# Tuning a minibinder against the lectin domain of abrin-d

The target is a ricin B-type lectin domain of abrin-d, from Abrus precatorius. The site is mostly one stretch of loop, mixing hydrophobic and charged side chains, together with a few nearby strand and loop residues.

Target sequence: YEPTVRIGGRDGMCVDVYDDGYHNGNRIIAWKCKDRLEENQLWTLKSDLTIRSNGKCLTTEGYAPGNYVMIYDCTSAVAEATYWEIWDNGTIINPKSALVLSAESSSMGGTLTVQTNEYLMRQGWRTG

Starting minibinder, 64 residues: MTIEEFLRRYSGRLQEEFLTEEQFRRLAKYLRSKKGNEVTKEDLIEFFKANGLEELIPDVKEFV

A model of the two together, with the target as the first chain:
């Protein structure tokens, strides 16, 4: 079972592929959840632990707090940078680094990062 | 209940209903600074009293 869903977070924002751009390394931002289901806010939760929009992977740029999250080709990316566990409390964690998906800015358009897990609301996500 | 288990289970509810983000961070820091790996009613009572949140103790002490 691999549902395609919006990933909603703080302040009514969704995980969003910046400017609908799918070139490798394009930013992933927090943006107002759209009334219509747009592809750049839709994510398929794969059984292989990847999270994919339009066939490309949610990917951390690195394994240090504050590193950006990007869209990247799933086959050419470093594999561990594309793996995410989704916990029932809303934490989305990269197992390699133990860092979690975070929206550090309350403003729309802020690039998402990985951060140390502090169980903050900015690190809590709803998939559905 | 262990500290990690407590935070994972109750972090969302605590921040939605009882604590600001800053107060939640202080609680997490307090719990991790204590000896032992378990959250007790006494831990919660002590924290909430020290932070001027005594009115919330009846609700939060029942978490453990």
């Amino acid at each position: 079972y691999e549902p395609t869903v919006r990933i909603g977070g703080r302040d009514g924002m969704c995980v969003d592929v910046y400017d609908d751009g799918y070139h490798n390394g394009n930013r992933i931002i927090a943006w107002k959840c759209k009334d219509r289901l747009e592809e750049n806010q839709l994510w398929t939760l794969k059984s292989d632990l990847t999270i994919r929009s339009n066939g490309k992977c949610l990917t951390t740029e690195g394994y240090a707090p504050g590193n950006y999250v990007m869209i990247y080709d799933c086959t050419s990316a470093v594999a561990e940078a594309t793996y995410w566990e989704i916990w029932d409390n809303g934490t989305i964690i990269n197992p390699k680094s133990a860092l979690v998906l975070s929206a550090e800015s309350s403003s729309m358009g802020g690039t998402l990062t990985v951060q140390t897990n502090e169980y903050l609301m900015r690190q809590g996500w709803r998939t559905g | 209940m262990t500290i990690e288990e407590f935070l994972r289970r109750y972090s969302g509810r605590l921040q939605e209903e009882f604590l600001t983000e800053e107060q939640f961070r202080r609680l997490a820091k307090y719990l991790r600074s204590k000896k032992g790996n378990e959250v007790t009613k006494e831990d919660l009572i002590e924290f909430f009293k020290a932070n001027g949140l005594e009115e919330l103790i009846p609700d939060v002490k029942e978490f453990v």

The target loop runs from E118 to G124, with W87, N89, G90 and T91 alongside. Helix 1 of the starting binder lies against target Y119, L120 and M121 and reaches W87 and N89. Helix 2 also meets Y119 and L120, and forms salt bridges with target E118 and R122.

All structures and binding outcomes here come from computation, not measurement. Each round mutates the parent, meaning the best design so far, and is judged against it.

## Round 1: Position 7

Changing L to F at position 7, in helix 1, is expected to reduce affinity. Both side chains rest against target Y119, but with phenylalanine present, binder R8 loses its own contact with Y119 and its backbone hydrogen bond to target N89. The larger ring may be displacing its neighbour. The starting design remains the parent.

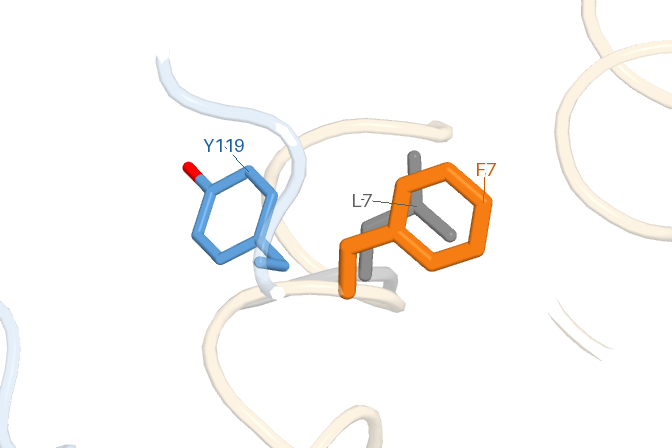
L to F at position 7 beside target Y119, with the old side chain gray, the new one orange and the target blue. Only one of the repeated predictions is pictured each time, with dashes for its possible hydrogen bonds; a bond that most other predictions lack is treated as absent in the text.

## Round 2: Position 25

With R to E at position 25, in helix 2, the expectation is sharply reduced affinity. Binder R25 forms a salt bridge with target E118 and leans on L120, though it also sits near the like charge of target R122. The mutant cannot be placed reliably on the target and is dropped. Plausibly, glutamate turns the attraction to E118 into repulsion.

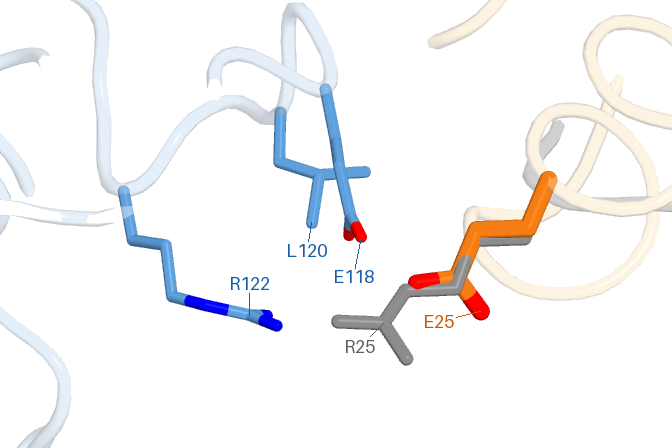
R to E at position 25, with target E118, L120 and R122.

## Round 3: Position 4

The mutation E to F at position 4, in helix 1, is expected to reduce affinity greatly. Binder E4 hydrogen-bonds to target Y119, which a phenylalanine side chain cannot do. Losing that bond may be the cause, though the mutant gives no dependable complex to inspect. E4 stays.

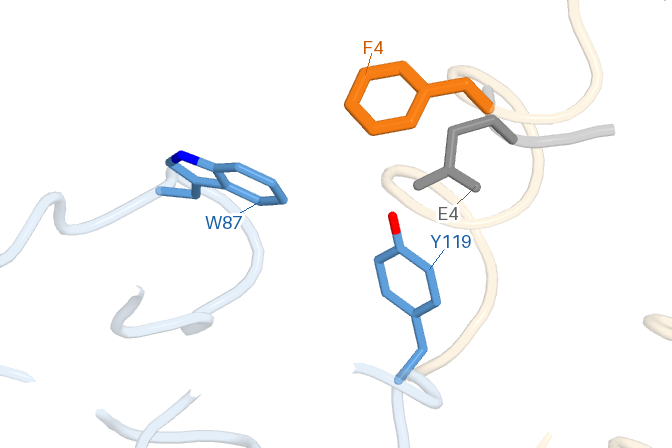
E to F at position 4, with target W87 and Y119.

## Round 4: Positions 7 and 12

Together, L to F at position 7 and G to Y at position 12, both in helix 1, are expected to enhance affinity. Binder G12 only grazes target M121. Tyrosine instead nestles against target N89, G90, Y119, L120, M121, Q123 and G124, and hydrogen-bonds to T91 and the backbone of Q123. Binder F7 keeps the contact with target Y119, while R8 stops packing against N89.

Since F7 alone is unfavorable, the gain probably comes from Y12, whose ring seems to fill vacant space and bring a hydroxyl to polar partners. Both mutations pass into the new parent.

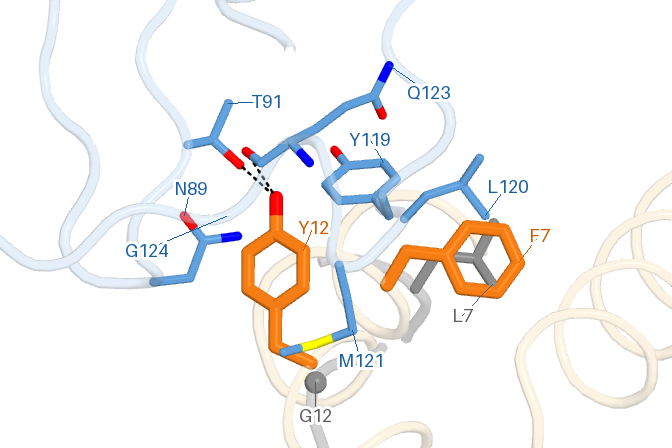
G to Y at position 12 and L to F at position 7, with target residues including T91, Y119, M121 and Q123.

## Round 5: Position 24

Substituting F to L at position 24, in helix 2, is expected to reduce affinity substantially. Binder F24 presses against target Y119 and L120, whereas leucine merely brushes these two and E118. Binder Y12 also loses contact with target M121. Leucine is hydrophobic but apparently lacks the ring's reach, and the parent keeps F24.

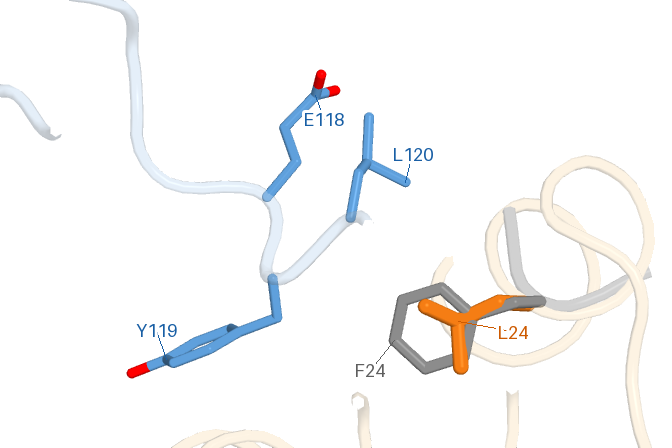
F to L at position 24, with target E118, Y119 and L120.

## Round 6: Positions 11 and 12

Pairing S to I at position 11 with Y to L at position 12 is expected to reduce affinity greatly. In the parent's helix 1, S11 touches target Y119 and Y12 spans from the loop to T91. The mutant finds no convincing placement and is set aside. Leucine cannot supply tyrosine's hydrogen bonds, and branched isoleucine may crowd Y119, but the two effects cannot be separated.

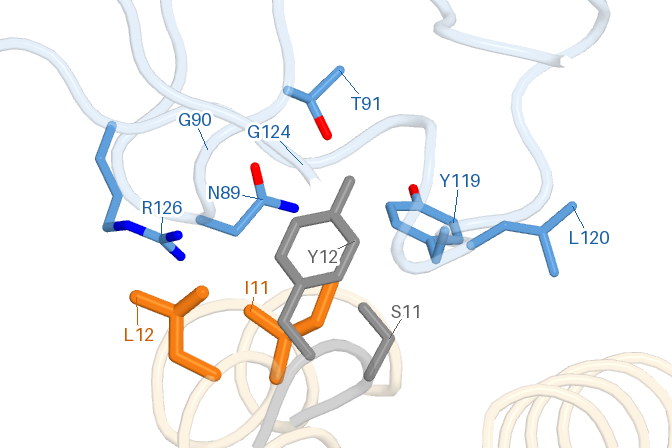
Y to L at position 12 and S to I at position 11, with target residues including N89, T91, Y119 and L120.

## Round 7: Positions 16 and 21

A large reduction in affinity is expected from E to L at position 16 combined with E to Y at position 21. Binder E16, in helix 1, lies against target M121, while E21, in helix 2, contacts target L120 and forms a salt bridge with R122. How the mutant would dock is uncertain. The missing salt bridge is a reasonable suspect, although either mutation could be responsible. Both glutamates stay.

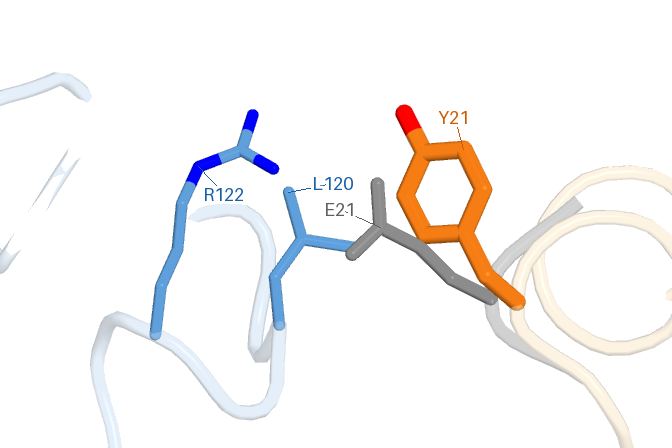
E to Y at position 21, with target L120 and R122.

## Round 8: Position 24

Changing F to Y at position 24 is expected to enhance affinity slightly. Tyrosine retains the packing against target L120 but gives up that with Y119, and binder Y12 loses its contact with target G90. These contacts do not explain the small gain. Y24 is carried forward.

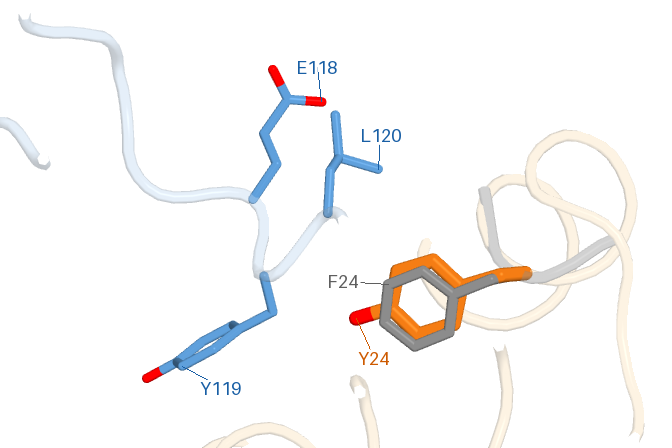
F to Y at position 24, with target E118, Y119 and L120.

## Round 9: Positions 12 and 15

The combination of Y to T at position 12 and Q to V at position 15 is expected to reduce affinity severely. Binder Q15, a helical turn from Y12, hydrogen-bonds to the backbone of target Y119 and M121 and lies against L120 and M121. The mutant has no trustworthy bound arrangement. Short, branched side chains probably cannot reach the partners of Y12 and Q15, and they suit helices less well, but each mutation's share is unknown. The parent stands.

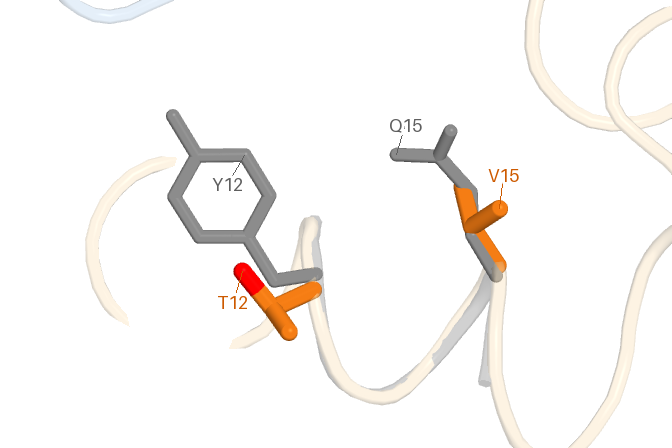
Y to T at position 12 and Q to V at position 15, with the old binder overlaid on the new pose and no target residue near enough to draw.

## Round 10: Position 7

Going from F to Y at position 7 is expected to reduce affinity. The ring still meets target Y119, while farther along the helix binder E16 trades its contact with target M121 for a salt bridge with R126. This may reflect a small shift of helix 1, but the cause of the penalty is unclear. F7 is retained.

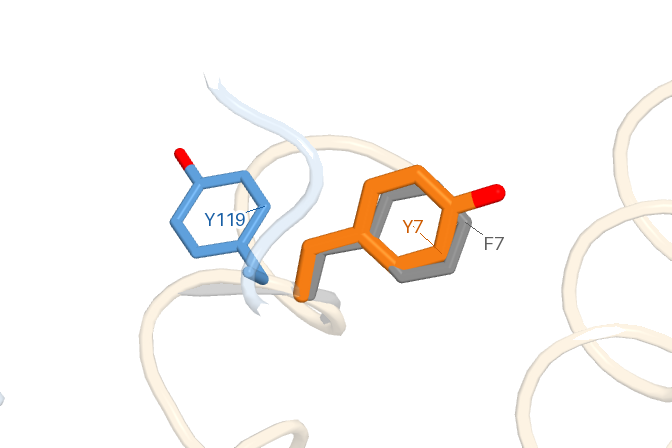
F to Y at position 7, with target Y119.

## Round 11: Position 12

On its own, Y to G at position 12 is expected to reduce affinity greatly. Glycine makes no consistent contact, so the tyrosine's packing and its hydrogen bonds to target T91 and Q123 vanish. Binder R8 also loses its backbone hydrogen bond to target N89, and E16 its contact with M121. This reversion isolates the value of Y12 and suggests that it steadies neighbouring contacts too. The parent keeps it.

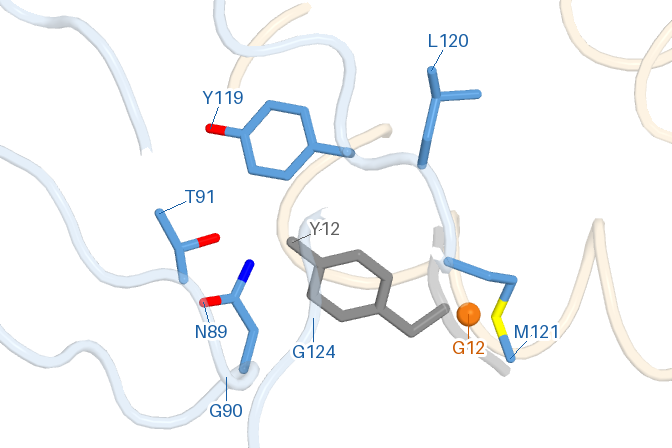
Y to G at position 12, with target residues including N89, T91, Y119 and M121.

## Round 12: Position 12

For Y to S at position 12, the expectation is much reduced affinity. No reliable complex emerges. Serine has a hydroxyl, but presumably holds it too close to the helix to reach target T91 and Q123, and it offers little surface for packing. Y12 stays.

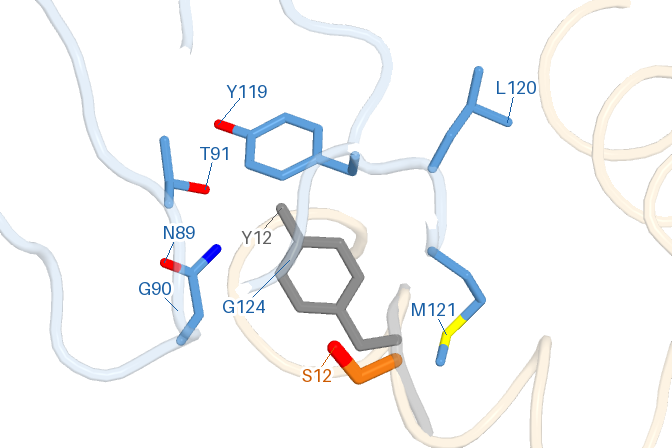
Y to S at position 12, with target residues including N89, T91, Y119 and M121.

## Round 13: Position 25

The mutation R to I at position 25 is expected to enhance affinity. Isoleucine keeps the contact with target L120 while shedding both the salt bridge to E118 and the like-charge approach to R122. Read alongside round 2, this suggests that either charge meets a repelling neighbour here, whereas a neutral hydrophobic side chain suits L120 and avoids the conflict. I25 joins the parent.

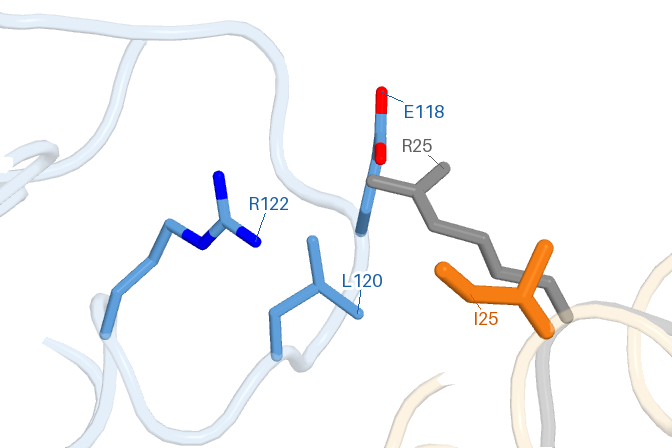
R to I at position 25, with target E118, L120 and R122.

## Round 14: Positions 7 and 24

Combining F to Y at position 7 with Y to L at position 24 is expected to reduce affinity sharply. Binder Y7 still rests on target Y119, but L24 only skims E118, Y119 and L120. Binder R8 gains packing against target N89, and S11 a hydrogen bond to the Y119 backbone, evidently without compensating. Rounds 5 and 10 suggest that both mutations contribute, and neither is kept.

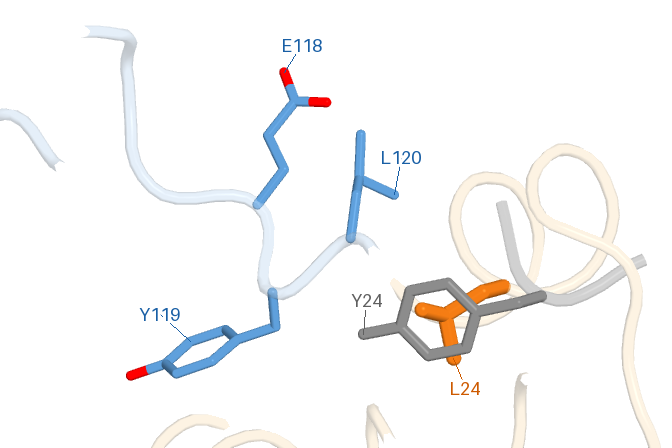
Y to L at position 24, with target E118, Y119 and L120.

## The resulting design

The best design comes from round 13 and differs from the start by F7, Y12, Y24 and I25. Its interface is modelled with confidence, and its predicted affinity is much higher than the starting binder's.

Final sequence: MTIEEFFRRYSYRLQEEFLTEEQYIRLAKYLRSKKGNEVTKEDLIEFFKANGLEELIPDVKEFV

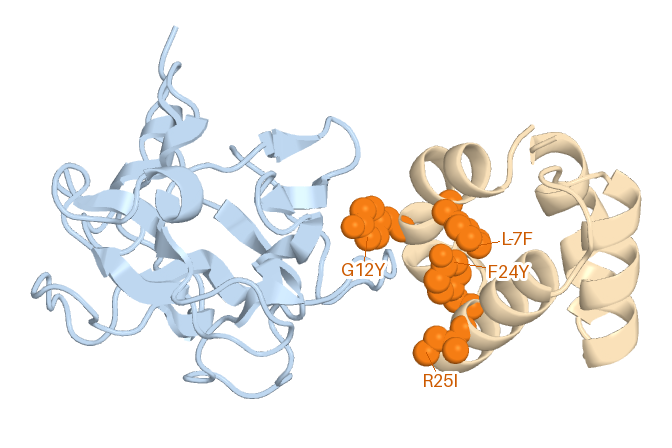
The final complex, with the target pale blue, the binder pale orange and side chains that differ from the start as orange spheres.

## What this target wants from a binder

The predictions favor two helices covering target Y119, L120 and M121, anchored by tyrosine at binder position 12. Its packing along the loop comes with hydrogen bonds to target T91 and the Q123 backbone, and every replacement tried, alone or paired, fares far worse.

Against target L120, they favor an aromatic ring at binder position 24, with tyrosine slightly ahead of phenylalanine, and a neutral hydrophobic residue such as isoleucine at 25. Leucine at 24 and glutamate at 25 are strongly disfavored. At position 7, beside target Y119, phenylalanine is preferred to tyrosine. Leucine does better than phenylalanine in the starting design, however, and is untested alongside Y12.

Around this core, the predictions favor keeping the binder's polar partners: E4 for target Y119, Q15 for the loop backbone and E21 for target R122. The evidence for Q15 and E21, as for S11 and E16, comes only from paired mutations, but every variant that makes one of these positions more hydrophobic is expected to bind much more weakly.